Target, a ParB/Sulfiredoxin domain-containing protein from unclassified Candidatus Bathyarchaeota: MCPDTSEGSDLTSSEVRVKLVDINELKGHERTDEVRLKALKDEIESDGILKKPIVVDEKTRVILDGHHRLEALRLLGCSKIPVNFVNYMSEKIGVKSMNKDLEITKPKVVEAALKGRPFPPKSTWHYITFSKIIRHISHIQRRVDIPLKDLKKRKPKPETQT

Starting minibinder, 69 residues: SIFEEIYKYLYKLLSGMVNGNPKFLKLFEEEYEKLKKEYTTTEDFENALQDAHFALIDAYEKYVKKAEQ

Here is the predicted structure of the unmutated complex.
Amino acid sequence: MCPDTSEGSDLTSSEVRVKLVDINELKGHERTDEVRLKALKDEIESDGILKKPIVVDEKTRVILDGHHRLEALRLLGCSKIPVNFVNYMSEKIGVKSMNKDLEITKPKVVEAALKGRPFPPKSTWHYITFSKIIRHISHIQRRVDIPLKDLKKRKPKPETQT
Amino acid sequence: SIFEEIYKYLYKLLSGMVNGNPKFLKLFEEEYEKLKKEYTTTEDFENALQDAHFALIDAYEKYVKKAEQ
């Protein structure tokens, strides 16, 4: 966790660190779609693992990508989720509206999350710019394949050890 | 299928953004047919289709701007 030198050099390391955080620490800016949520929950349950982390702003803890993954894990009884933290205010990160009638900006995304007034499902498209190439922000994610058992609250320690 | 449901949703949004232009909608359909064969996970498929969605909106905006010159 040493971001002071890495704004231009994130590309030189595999240092996109994944941290397990309590799901309740995170704030969503967008509601989930029920059909997609059920499909994703069933897929994750069948897999027995969570394949990719979600993307969250380090400062505000606002979810930038992964609302359905978070809610799917909650429905499956998980209390933790793997997170890639980013600096949302970086010029490399942007957002576009998925609905031409809805003006979306980074301040409005943060406001929606912090005031508990999330946008309708699939309202936002977050992206990252790398060498003038624009990709959905999930492009920064790598597979972590974390078993669901490691995302649940731990049971009391077993009595089998002496 | 869930892939088809995602496609239908994004197609409807794209149609509004490109004013129903059939050239751009056909290009999106062609991309959908390609991507559904390449992906096995819903999230990876949706992300790729959304990338195509915005690339077509950008292309449409440039097309409209040239026509207005």

The site combines basic side chains with exposed nonpolar ones. From binder helix 1, I2 and I6 rest against the target's helical residues A39 and R36, while Y9 and L13 meet its loop residues K122 and M98. From binder helix 3, E43 and E46 form salt bridges with target R69 and R36, and Q50 and F54 lie against W125 on a target strand.

All structures and changes in binding described here are computational predictions rather than experimental observations. Each step mutates the parent sequence, meaning the best binder so far, and is compared with it.

## Step 1: L13F

Binder L13, in helix 1, rests against target M98. With phenylalanine here, predicted binding is about the same, and the parent sequence is retained. The ring reaches target K100 as well as M98, and binder I2 gains contact with target R36, but the added contact appears to be worth little.

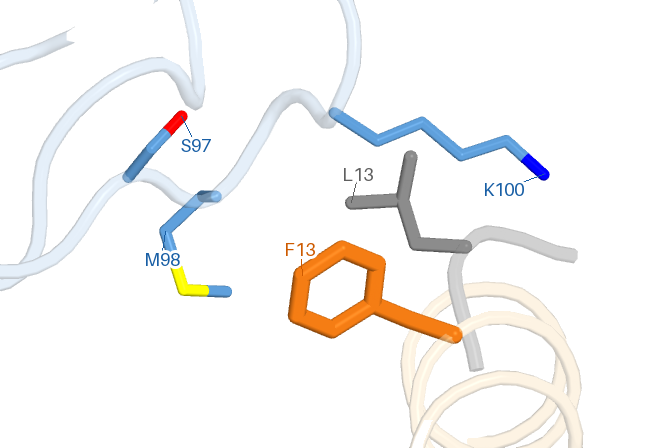
L13F beside target S97, M98 and K100, with the old side chain in gray, the new one in orange and target residues in blue. Each close-up shows one of several predicted models, with close polar atoms joined by dashes; the text goes by what most predictions agree on, which may be fewer bonds.

## Step 2: N19Y+T41N+Q50Y

Of the two binder loop residues, N19 has no steady target contact and T41 grazes target E43 and K51; Q50, in helix 3, lies against target W125. Predicted binding is weaker, and the mutations are dropped. The variant cannot be placed reliably on the target. Tyrosine may crowd W125, but its effect cannot be separated from the others.

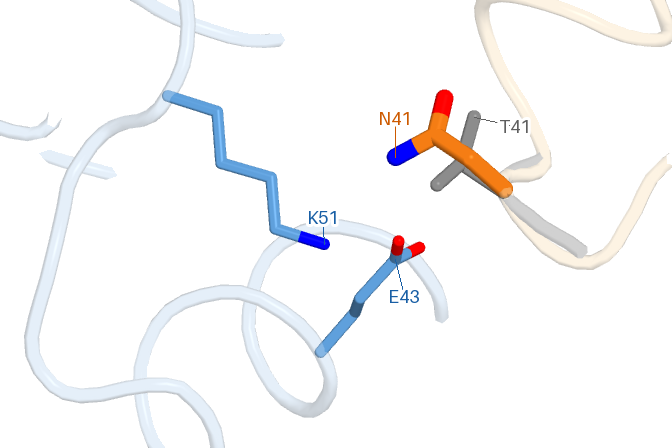
T41N near target E43 and K51, with the variant laid onto the parent sequence's pose.

## Step 3: A55D

Binder A55 sits in helix 3 without a consistent target partner. Predicted affinity rises sharply, and this variant becomes the parent sequence. D55 forms a salt bridge with target R135, while binder Q50 and D51 gain hydrogen bonds to target W125 and H139, respectively. The carboxylate probably engages a charge that alanine cannot use, steadying this stretch of the helix against the target.

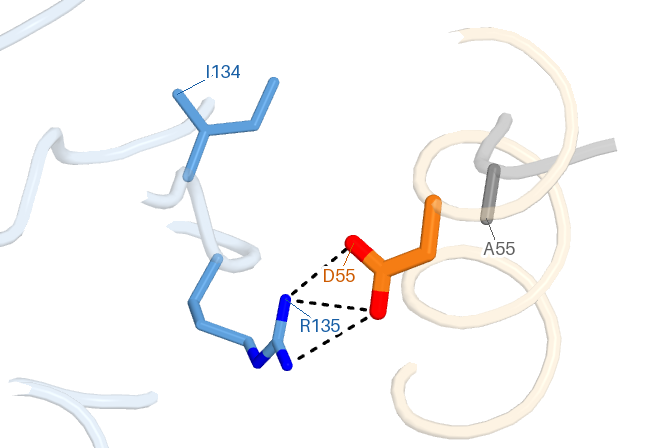
A55D beside target I134 and R135.

## Step 4: E43Q

Binder E43, in helix 3, lies against target L40 and R69 and pairs with the latter's charge. The amide makes predicted binding much weaker and is not kept. Q43 still touches R69, but the salt bridge disappears and the binder shifts, losing hydrogen bonds from Y9 to the target M98 backbone and from Q50 to target W125. Because glutamine is close to glutamate in size, the missing charge is the likely cause.

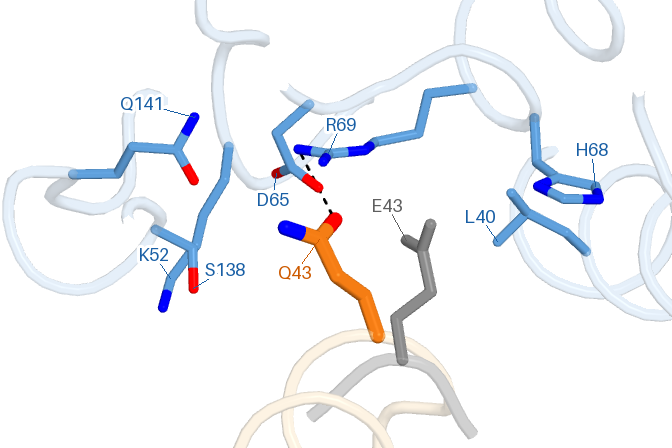
E43Q among target residues including L40, K52, H68 and R69.

## Step 5: D44N

In the parent sequence, helix 3 residue D44 forms a salt bridge with target K52. Predicted affinity falls steeply with asparagine, so aspartate stays. N44 holds no steady target contact, suggesting that a similar shape cannot replace the negative charge.

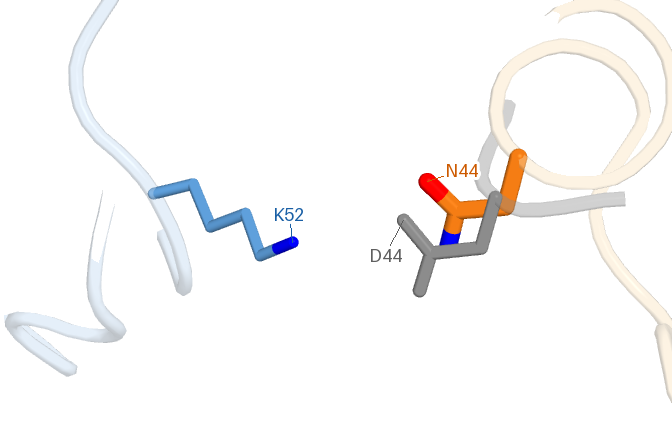
D44N beside target K52.

## Step 6: E43A

This mutation trims binder E43, which contacts target L40 and bridges to R69, to a methyl side chain. Predicted binding is far weaker, and E43 is retained. No dependable bound arrangement emerges. Alanine and glutamine both lack the carboxylate, which again points to the charge pair.

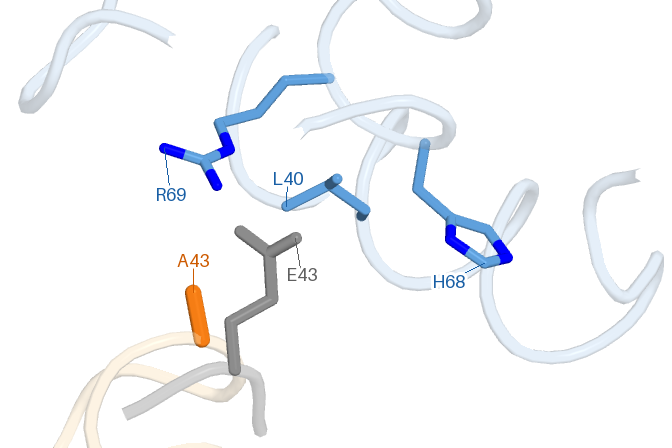
E43A with target L40, H68 and R69.

## Step 7: E46Y+F54W+D55Q

In binder helix 3, E46 and D55 pair with target R36 and R135, while F54 nestles against target K96, M98 and W125. The combination brings a large fall in predicted affinity and is discarded. Its placement is uncertain. Removing two acids and enlarging the ring could each contribute.

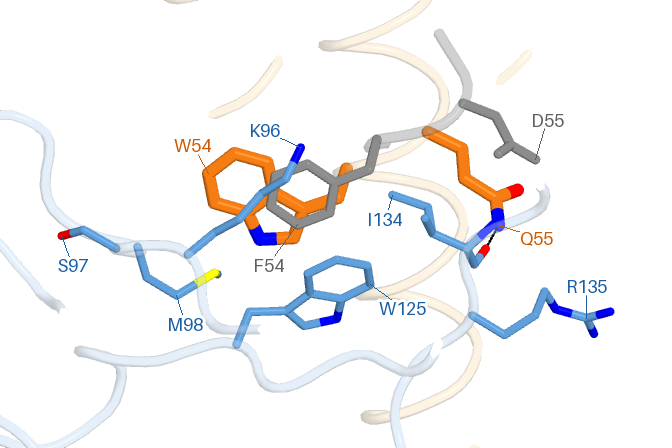
F54W+D55Q with target residues including K96, M98, W125 and R135.

## Step 8: N47S+F54V+D55E

Binder N47, also in helix 3, touches target H136 and hydrogen-bonds to S138; binder F54 covers the target's W125 patch, and D55 pairs with target R135. Predicted binding is much weaker, leaving the parent sequence unchanged. New contacts cannot be assigned with confidence. The smaller side chains at 47 and 54 may leave gaps, and the longer acid may fit less well.

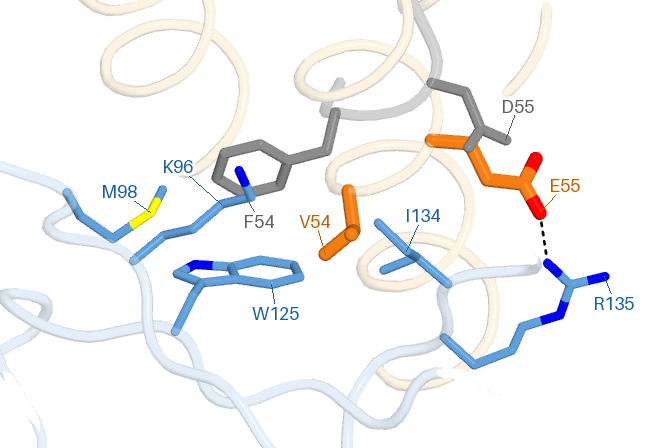
F54V+D55E near target K96, M98, W125, I134 and R135.

## Step 9: T42I

Binder T42, at the start of helix 3, only brushes target R36. With isoleucine, predicted binding is stronger, and the mutation joins the parent sequence. I42 lies against target A39 and E43, with a backbone hydrogen bond to that glutamate, and binder I2 gains contact with A39. The larger nonpolar side chain plausibly fits this target helix better, outweighing the loss of hydrogen bonds from binder Y9 to the target M98 backbone and from Q50 to target W125.

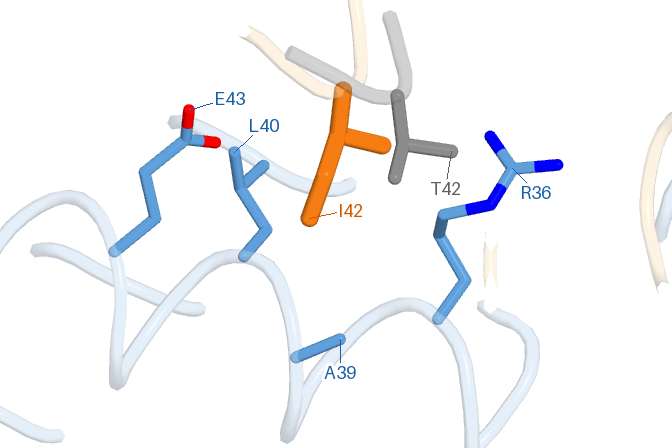
T42I with target R36, A39, L40 and E43.

## Step 10: Q50K

Binder Q50 leans on target W125. Lysine leaves predicted affinity essentially unchanged and is not adopted. K50 keeps the contact, presumably because either side chain can lay its methylene groups against the indole ring.

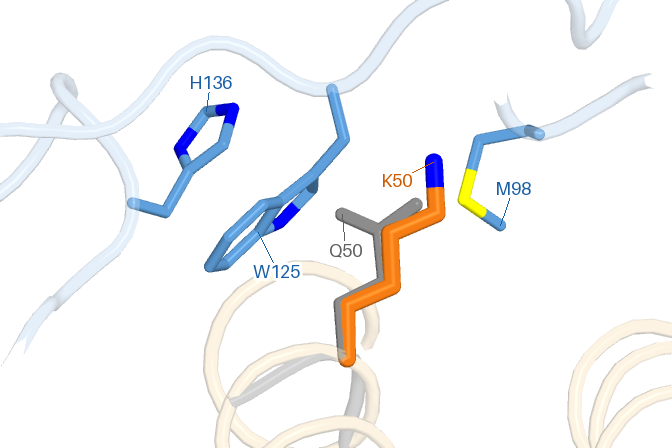
Q50K near target M98, W125 and H136.

## Step 11: Y9D

Binder Y9, in helix 1, rests against target K122 and hydrogen-bonds to its backbone. Predicted binding holds about level, and tyrosine stays. D9 forms salt bridges with target R36 and K122, which may compensate for the lost ring contact and hydrogen bond.

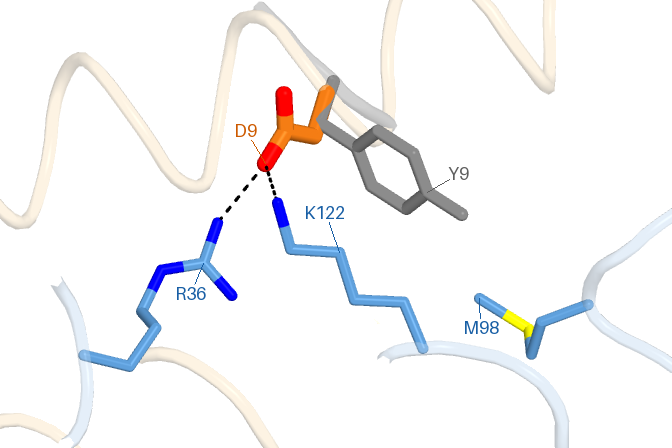
Y9D with target R36, M98 and K122.

## Step 12: L13K

In the current parent sequence, L13 makes only glancing contact with target M98. There is no appreciable change in predicted affinity, so leucine remains. K13 lies along M98 and hydrogen-bonds to its backbone. Together with L13F, this suggests a tolerant position where extra contacts add little.

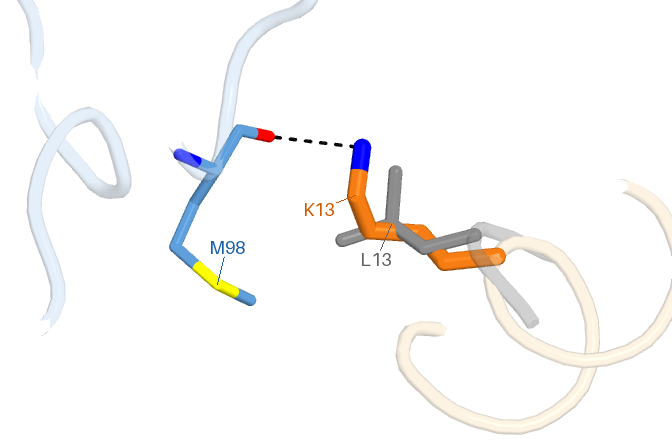
L13K beside target M98.

## Step 13: E5D+E38M+N47M

Binder E5, in helix 1, skims target V35; E38, in helix 2, has no steady partner; and N47 engages target H136 and S138. Predicted affinity falls substantially, and the set is dropped. The binding geometry is unresolved. Methionine would likely forfeit the hydrogen bond to S138, although no variant tests position 47 alone.

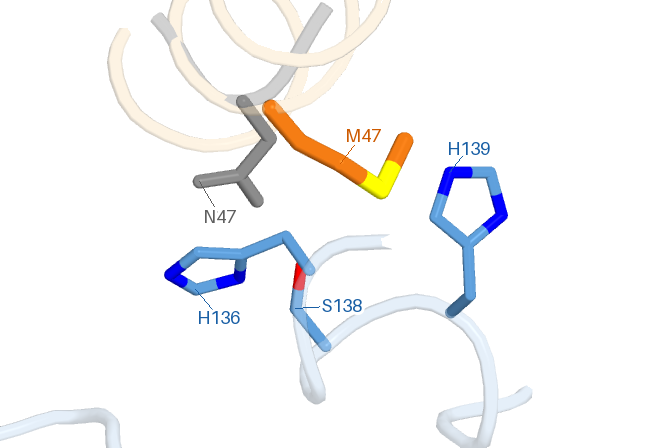
N47M with target H136, S138 and H139.

## Step 14: E43Q+D51L+D55E

Binder E43 and D55 pair with target R69 and R135. Between them in helix 3, D51 touches R135 and hydrogen-bonds to target H139 and the H136 backbone. Predicted binding is far weaker, and the parent sequence stands. The model gives no trustworthy arrangement. E43Q alone is already very costly, so this result says little about the other two mutations.

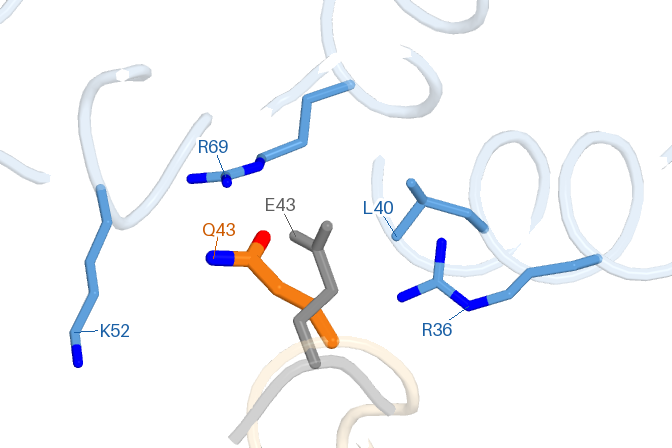
E43Q with target R36, L40, K52 and R69.

## Step 15: E5Y+E46D+K62E

Binder E5 lightly touches target V35, E46 pairs with target R36, and K62, late in helix 3, has no steady target contact. Predicted affinity rises, and all three mutations enter the parent sequence. Y5 lies against target D33 and V35 and hydrogen-bonds to D33, D46 bridges both target R36 and K122, and E62 finds no partner.

Elsewhere, binder I2 exchanges target R36 for V35, Y9 hydrogen-bonds to the target P121 backbone, and H53 meets target M98. Replacing an acid near D33 with a hydrogen-bonding ring may help, as may the added charge pair, but no mutation can be credited individually.

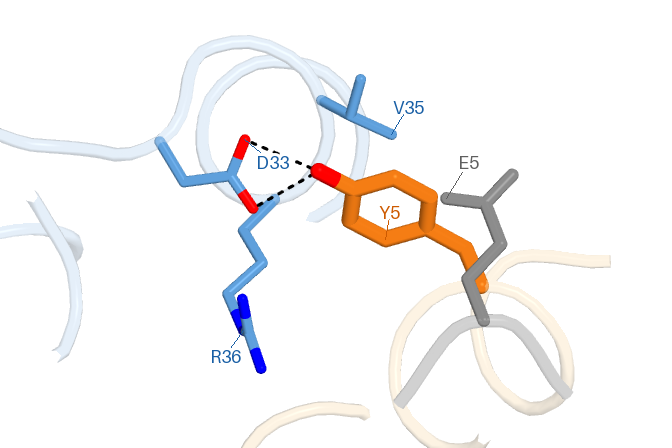
E5Y beside target D33, V35 and R36.

## Step 16: Y9V

Binder Y9 now contacts target R36 and K122 in addition to the P121 backbone. Predicted binding is comparable with valine, which is not carried forward. V9 scarcely reaches K122, and binder I6 loses R36. However, binder E43 gains a salt bridge to R36, D46 settles against it, and I42 meets target L40, so rearranged contacts may offset the loss.

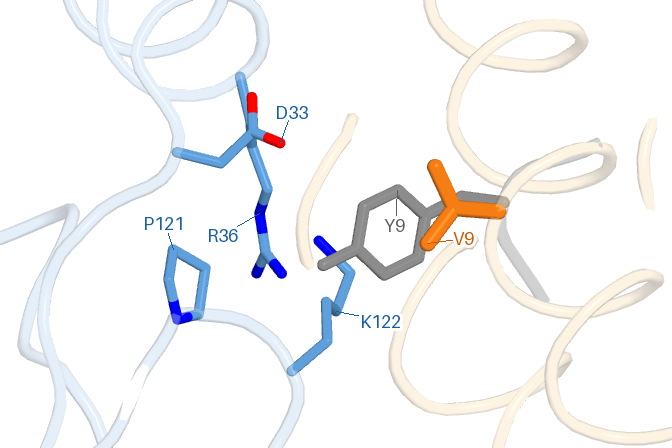
Y9V with target D33, R36, P121 and K122.

## Step 17: L10I

Binder L10, in helix 1, has marginal contact with target R36 and M98. Predicted affinity hardly moves, and leucine is kept. I10 just grazes R36, consistent with a conservative exchange at a position contributing little directly to the interface.

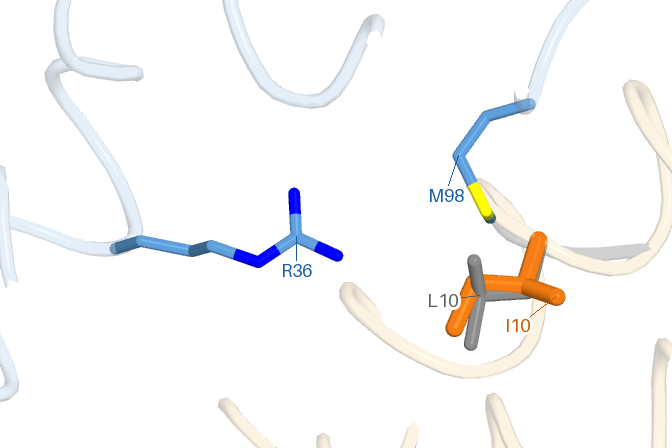
L10I near target R36 and M98.

## Step 18: I6D+I42D+F54V

Binder I6 rests against target R36, I42 against target A39 and E43, and F54 against target K96, M98 and W125. Predicted binding becomes much weaker, and the variant is set aside. D6 gains a salt bridge to R36, but D42 sits near the like charge of target E43, and V54 no longer reaches M98.

Binder I2 and D46 gain nonpolar contact with R36, and L10 with target K122, while binder L13, E43 and N47 lose contact with target M98, L40 and H136, respectively. Repulsion at 42 and reduced coverage at 54 are plausible causes, though neither is isolated.

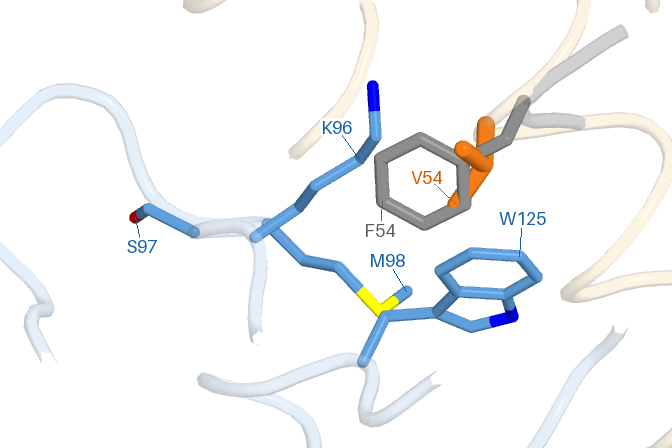
F54V with target K96, S97, M98 and W125.

## Final design and site preferences

The best design carries E5Y+T42I+E46D+A55D+K62E. Its predicted binding is far stronger than that of the starting binder, and its interface is modelled with confidence.

Final sequence: SIFEYIYKYLYKLLSGMVNGNPKFLKLFEEEYEKLKKEYTTIEDFDNALQDAHFDLIDAYEEYVKKAEQ

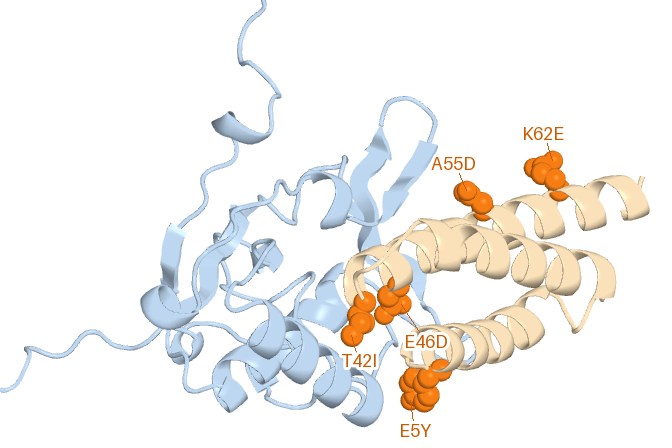
The final complex, with the target in pale blue, the binder in pale orange and side chains that differ from the start as orange spheres.

The predictions favor an acidic binder helix 3 facing the target's basic residues. Single mutations give the clearest support for binder E43 opposite target R69, D44 opposite K52 and D55 opposite R135, along with nonpolar I42 against the target helix at A39. Evidence is less direct for the binder's aromatic F54 over target K96, M98 and W125, and for hydrogen-bonding N47 and D51 near target H136, S138 and H139, since these change only in combinations. Binder Y5 beside target D33 and V35, and D46 between target R36 and K122, are likewise favored as part of a set.

Binder positions 9, 10, 13 and 50 accept the single substitutions tried without a clear predicted gain. The predictions argue most firmly against neutralizing binder E43 or D44 or leaving alanine at 55, and more tentatively against shrinking F54 or placing an acid at 42, next to the target's own E43.